Target, a DUF3489 domain-containing protein from Pseudomonadota: MPDDKIEIENVNKPGRSERVDRAKYQAMRKALLATLPDEAPGLTVPDAKEALLPLLSDELFPQGATAGWWLKAVQLDLEAKGVIKRAPRKPVHLYRLAAS

Starting nanobody (VHH): QVQLQESGGGLVQAGGSLRLSCTTSGFTLSSYTISWFRQAPGEEREFVGAISGRGGVTDYADSVKGRFTISRDNAKNTFYLQMNSLKTEDTAVYYCAANDNSDGMSDFDDFYEYWGQGTQVTVSS

Folding the sequences together gives this model.
């Protein structure tokens, strides 16, 4: 059977990884990347959450349940991998890095 | 609206015990993970322990394992932190926090969207 888990990192915990549900991770990843601008400063986390909620499958995220947790999980993983970055602002803003 | 409120803090002698309460409203307890964090003056916020919504699974920081116990009372919408064998190093403001994932235990404060205002615990020698 295919592995239904995916390994994620956390930018705040170098060298640690966790295994999480692949389908939920990938759906949130797609939604977050579709939502974030590709240049600084980007969006705050609350604004990104609000904007991406309509992009989420109701089957995977019924009525947006768990979306807050999955957004954070994907954010920290993508920051660790250099796919997104925090702008140095209050509140924190997120944006996509351009592919090099 | 989701709300958390800590209570039960105070002054206690080293070796003593104290029970903190986290009263909750605005969510279904089985759908959320609840955690306790603490912060001493000049220190970063430190994970103490968590209890999952599904199954009531618990996890604890090594510094408190065996001394602290997290429990819940669903009828009262309340979570507890029972602290035994207290040390002066346990002096801190204690916070309860919640996230919207019943399997969402994490020792990172970043994973918790909702926070109480904190309650002071002081352990004297």
């Amino acid at each position: 059977m295919p592995d239904d888990k995916i390994e994620i990192e956390n930018v705040n915990k170098p060298g640690r990884s966790e295994r999480v549900d692949r389908a939920k991770y990938q759906a949130m990843r797609k939604a977050l990347l579709a939502t974030l601008p590709d240049e600084a400063p980007g969006l705050t986390v609350p604004d990104a959450k609000e904007a991406l909620l309509p992009l989420l499958s109701d089957e995977l995220f019924p009525q947006g349940a768990t979306a807050g947790w999955w957004l954070k999980a994907v954010q920290l993983d993508l920051e660790a991998k250099g796919v997104i970055k925090r702008a140095p602002r209050k509140p924190v803003h997120l944006y996509r890095l351009a592919a090099s | 609206q989701v709300q958390l409120q800590e209570s039960g803090g105070g002054l206690v002698q080293a070796g003593g015990s104290l029970r903190l309460s986290c009263t909750t409203s605005g969510f279904t307890l089985s759908s959320y993970t609840i955690s306790w964090f603490r912060q001493a003056p000049g220190e970063e916020r430190e994970f103490v322990g968590a209890i999952s919504g599904r199954g009531g699974v618990t996890d604890y920081a090594d510094s408190v394992k065996g001394r602290f116990t997290i429990s819940r009372d669903n009828a009262k919408n309340t979570f507890y932190l029972q602290m035994n064998s207290l040390k002066t190093e346990d002096t801190a403001v204690y916070y309860c926090a919640a996230n919207d994932n019943s399997d969402g235990m994490s020792d990172f404060d970043d994973f918790y969207e909702y926070w109480g205002q904190g309650t002071q615990v002081t352990v004297s020698s």

The site combined a helical face of the target (W69, K72, A73, L76) with loop residues including N10, N12, K13, R16 and T66. The nanobody reached it through its CDR3 loop. Numbering is sequential along each chain rather than by an antibody scheme. Residues cited from 99 onward belong to the binder, and all lower-numbered ones to the target.

All structures and binding outcomes here came from computation, not measurement. Each trial was compared with the baseline, the best design up to that point.

## Trial 1: N101->L, D107->K

Binder N101 rested against target T66 and W69, and D107 formed a salt bridge with R16. Predicted binding was weaker with leucine and lysine in their places. No reliable pose emerged. Lysine may have repelled R16, but neither edit was tested alone.

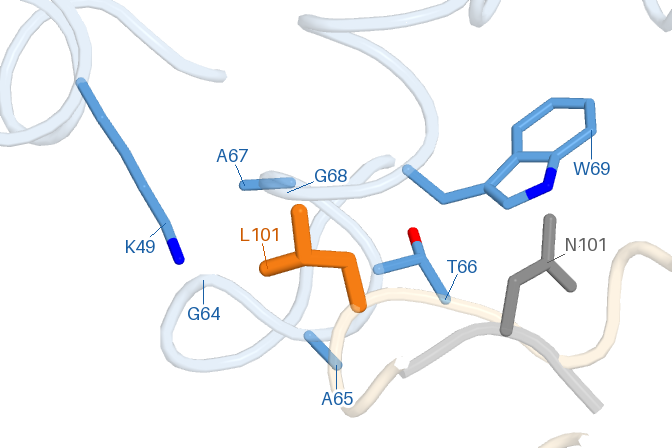
N101->L laid onto the baseline pose, with the old side chain gray, the new one orange, and target residues including T66 and W69 blue. Only one of the repeated predictions is pictured each time, with dashes for its possible hydrogen bonds; the text follows the consensus of the predictions, so the two can differ.

## Trial 2: F108->W

F108 lay against target N10 and K13. Tryptophan outperformed it in silico and entered the baseline. The larger ring kept both contacts and added I8, E9, R16, S17 and E18, probably burying more surface. Elsewhere, D109 gained a salt bridge to K13 and D110 a hydrogen bond to N10, while D107 approached the like-charged E18. F111 lost L76, and E113 lost its salt bridge to K49.

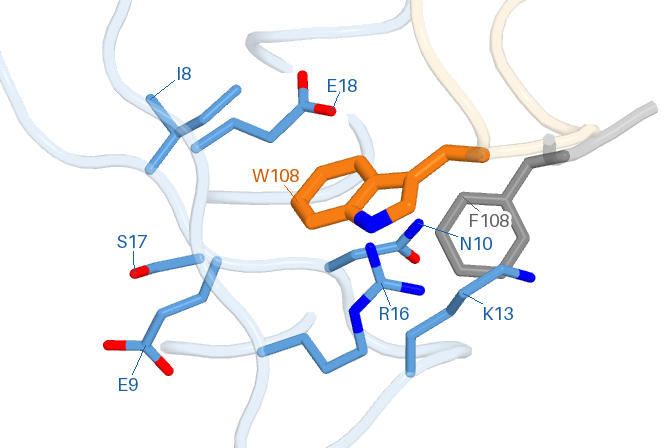
F108->W beside target I8, N10, K13, R16 and E18.

## Trial 3: S106->K, D110->S

S106 hydrogen-bonded to target E18. D110 hydrogen-bonded to N10 and N12, paired with K13 and touched L76. The variant was inferior by the score. In its altered pose, K106 had no steady partner, while S110 still bonded to N10 and N12 but could form no salt bridge. Either loss may have mattered.

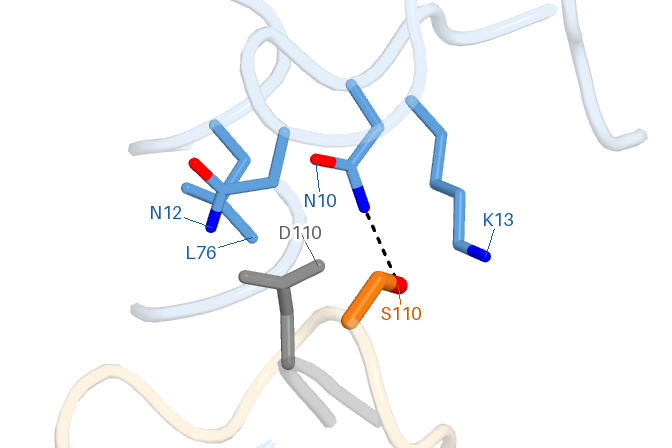
D110->S with target N10, N12, K13 and L76.

## Trial 4: N101->W, D107->Q

These edits replaced N101, against target T66 and W69, and D107, paired with R16. Together they were predicted to diminish binding greatly. The complex could not be modelled reliably, leaving both added bulk and lost charge as possible causes.

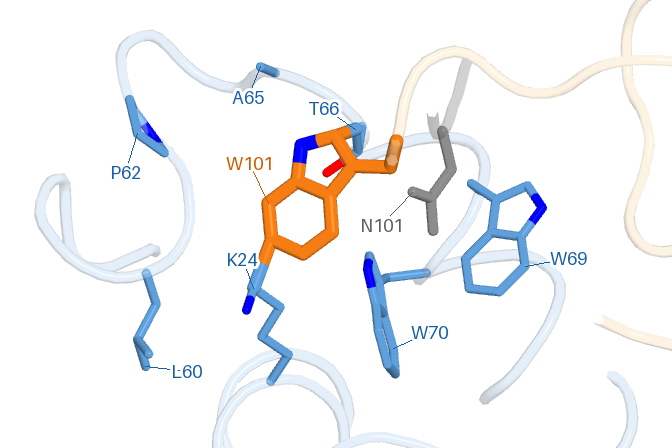
N101->W near target T66, W69 and W70.

## Trial 5: D110->S, E113->D

D110 engaged target N10, N12, K13 and L76, whereas E113 only grazed K49. The result was a far poorer predicted binder, with no dependable pose. Both variants carrying S110 had now fallen behind, which suggested, without isolating it, a role for the charge at 110.

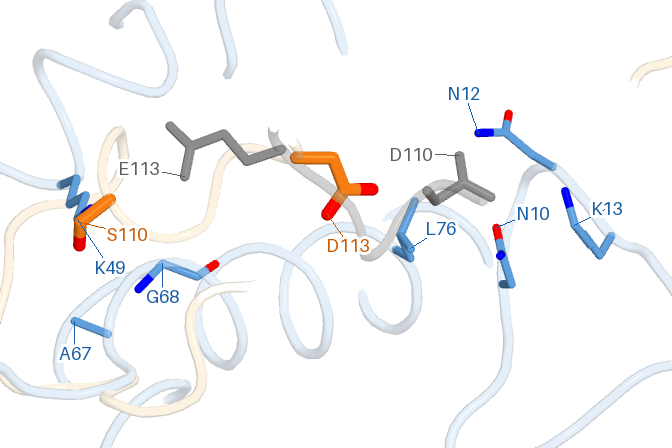
D110->S and E113->D overlaid on the baseline pose, near target N10, N12, K13 and K49.

## Trial 6: D100->N, W108->F

D100 touched target T66 and hydrogen-bonded to the backbone of G68 and W69, while W108 covered the patch around N10 and R16. This pair of edits underperformed in silico. N100 merely brushed A65 and T66, F108 missed I8 and E9, and D110 lost its salt bridge. Any of these losses could have contributed.

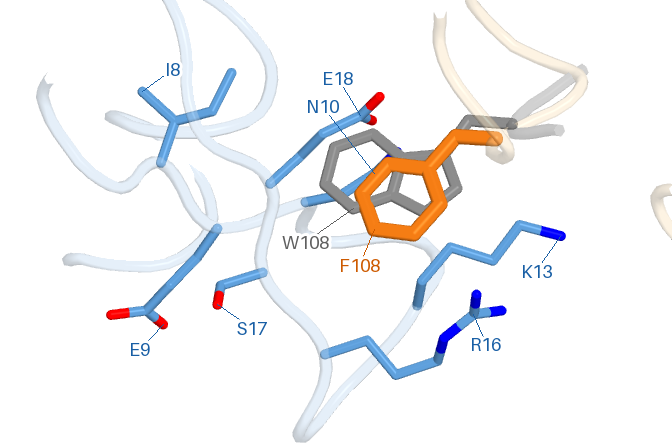
W108->F among target I8, E9, N10, K13 and R16.

## Trial 7: N99->I

N99 leaned on target W69. With isoleucine, predicted binding was much weaker. No trustworthy pose showed why, though a branched side chain may have crowded W69 or distorted CDR3.

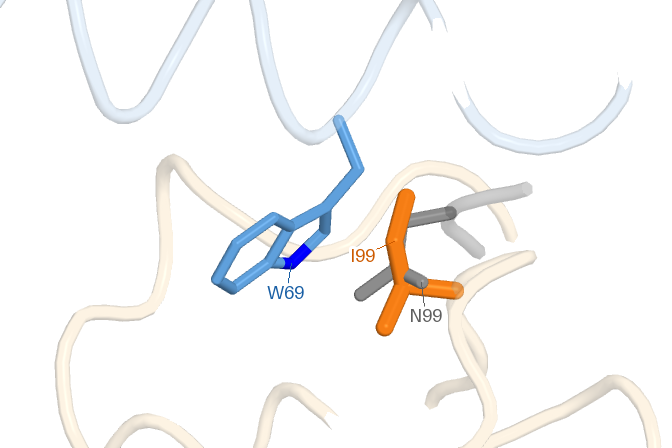
N99->I next to target W69.

## Trial 8: D107->N

D107 paired with target R16 but also sat near the negative E18. Asparagine made a poorer predicted binder. It only skimmed both residues, so it apparently gave up the salt bridge without gaining hydrogen bonds in return.

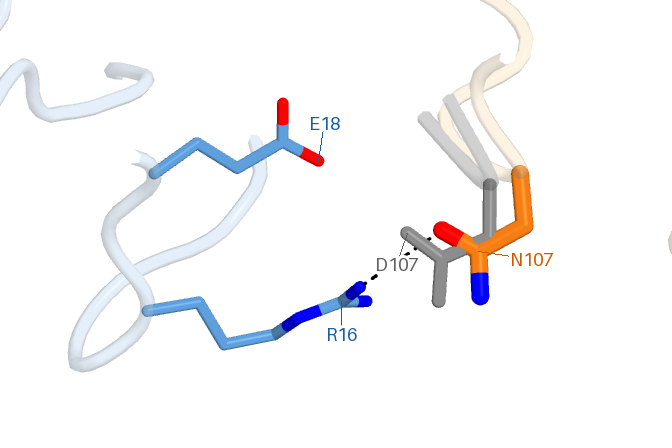
D107->N with target R16 and E18.

## Trial 9: F111->A

F111 nestled against W69, K72 and A73 on the target helix. The alanine variant was far inferior by the score and had no reliable pose. A methyl group probably could not replace the ring's hydrophobic packing.

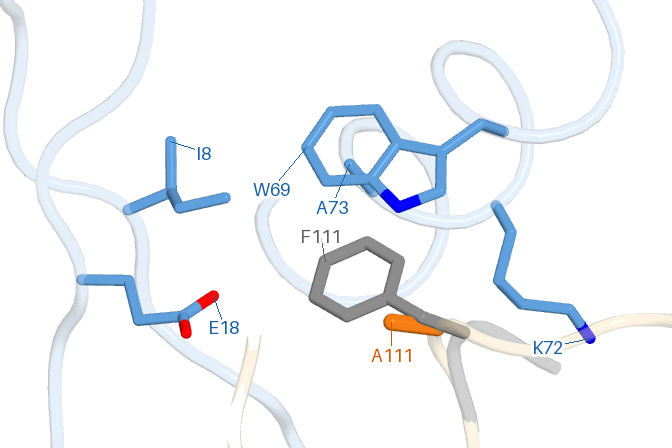
F111->A beside target W69, K72 and A73.

## Trial 10: E113->R

E113 made only glancing contact with target K49. Arginine was predicted to diminish binding sharply, and the binder's placement became uncertain. Repulsion from K49 was plausible, but so slight a contact hardly explained the size of the drop.

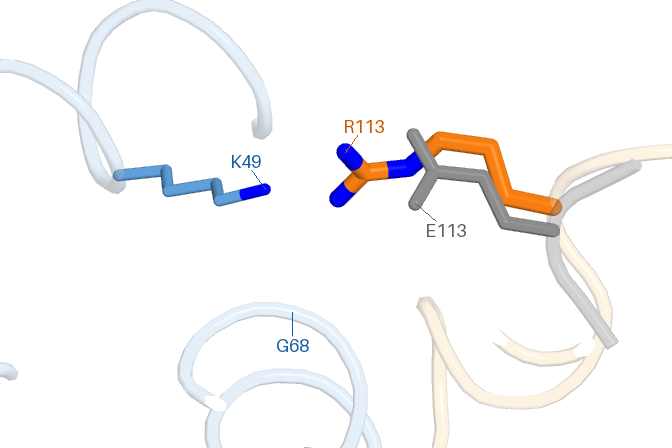
E113->R superimposed on the baseline pose, near target K49 and G68.

## Trial 11: D107->T

D107 still faced the opposite charges of target R16 and E18. Threonine was predicted to boost binding greatly and was carried forward. It hydrogen-bonded to both residues, with an additional backbone bond to E18, although D100 lost its T66 packing and its bonds to G68 and W69. Since neutral asparagine had fallen behind, the gain probably required these new bonds as well as any relief from repulsion.

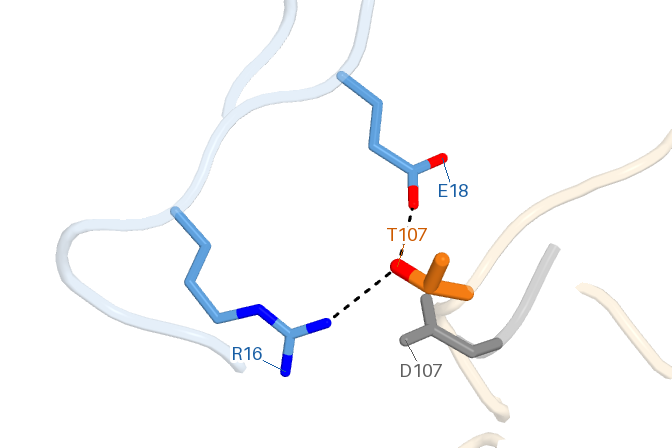
D107->T with target R16 and E18.

## Trial 12: D100->E, N101->H

D100 now only grazed target T66, while N101 lay on T66 and W69. The variant underperformed the baseline in silico. E100 found no steady partner, and H101 shifted to A65. D103 gained contacts with K24, T66 and W70, but N99 left W69 and T107 lost its bond to R16. The losses seemingly outweighed the gains.

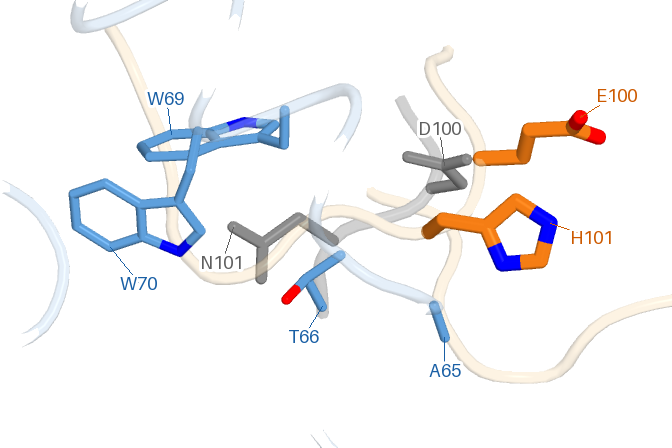
D100->E and N101->H near target A65, T66, W69 and W70.

## Trial 13: N99->A, S102->P

N99 rested on target W69, and S102 had no lasting target contact. The combination was superior by the score and became the baseline. A99 only brushed W69, and P102 only brushed T66, so contacts did not explain the gain. Proline may have stiffened CDR3, or alanine may have fitted where isoleucine had not; the edits were not separated.

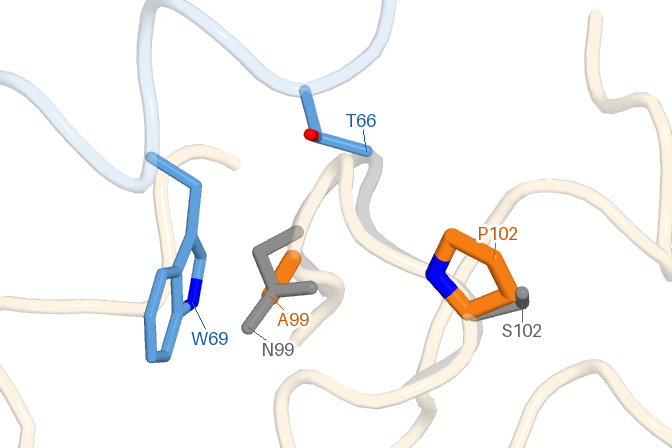
N99->A and S102->P beside target T66 and W69.

## Trial 14: D110->W

D110 held its polar network with target N10, N12 and K13, next to L76. Tryptophan gave a much poorer predicted binder that could not be placed with confidence. The bulky, uncharged ring likely disrupted that network.

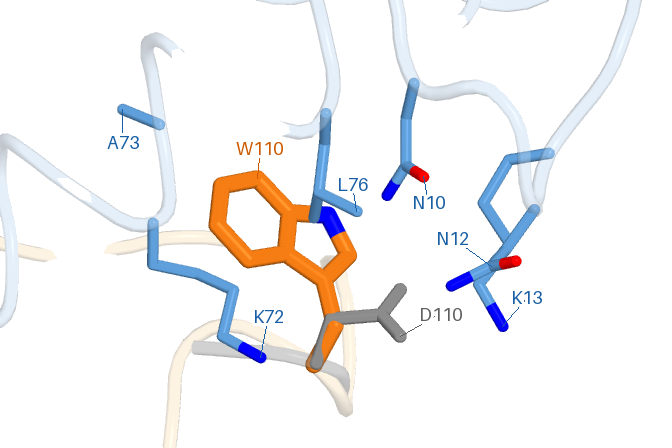
D110->W laid onto the baseline pose, among target N10, N12, K13 and L76.

## Trial 15: F111->D

F111 still lay against target W69, K72 and A73. Predicted binding was far weaker with aspartate, and no dependable pose resulted. As with alanine, losing the ring was the likely cause, and the nearby positive K72 apparently could not compensate.

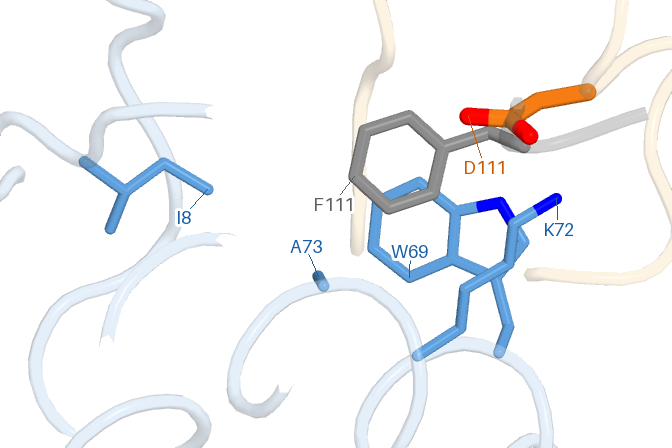
F111->D near target I8, W69, K72 and A73.

## Trial 16: W108->F

W108 spanned target I8, E9, N10, K13, R16, S17 and E18. Predicted binding was essentially unchanged with phenylalanine, and the baseline kept tryptophan. F108 lost I8 and E9, but F111 picked up I8 and L76, and T107 added a backbone bond to R16. These contacts may have offset the smaller ring, making tryptophan's advantage dependent on its neighbours.

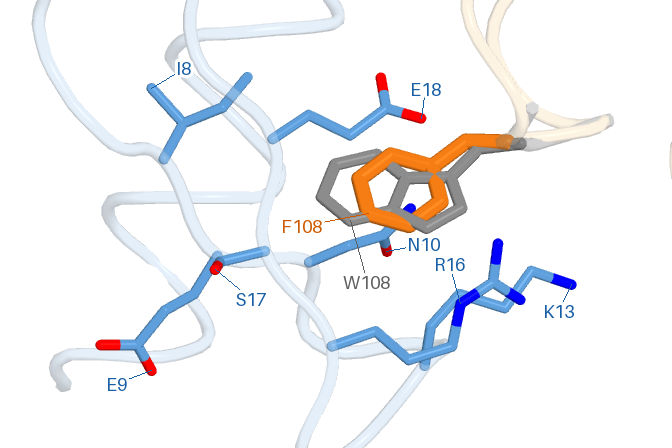
W108->F beside target I8, E9, N10, K13 and R16.

## The best design and what the target favored

The best design came from trial 13: QVQLQESGGGLVQAGGSLRLSCTTSGFTLSSYTISWFRQAPGEEREFVGAISGRGGVTDYADSVKGRFTISRDNAKNTFYLQMNSLKTEDTAVYYCAAADNPDGMSTWDDFYEYWGQGTQVTVSS

It carried N99->A, S102->P, D107->T and F108->W, had a confidently modelled interface, and was a far better predicted binder than the start.

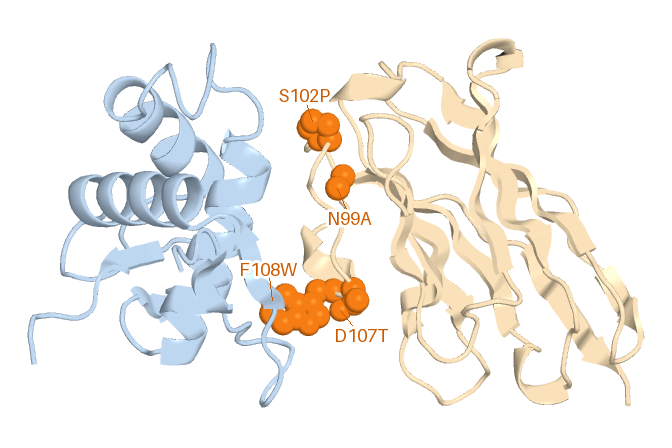
The whole final complex, with the target pale blue, the binder pale orange and side chains differing from the start as orange spheres.

The predictions favored an interface carried by binder positions 106 to 111, supported by N101 against target T66 and W69. Small hydroxyl side chains suited the charged patch, with S106 bonding to E18 and T107 to both R16 and E18. Aspartates at 109 and 110 paired with K13, and D110 also bonded to N10 and N12. Aromatic rings supplied the packing: phenylalanine at 111 on the helix, and tryptophan at 108, where phenylalanine did about as well in the final setting. A99 and P102 were favored as a pair.

The predictions argued against removing the ring at 111, and against tryptophan at 110, isoleucine at 99, asparagine at 107 and arginine at 113. Replacements at 100, 101 and 106, and serine at 110, also fell behind, but only in paired edits, so their individual costs remained unknown.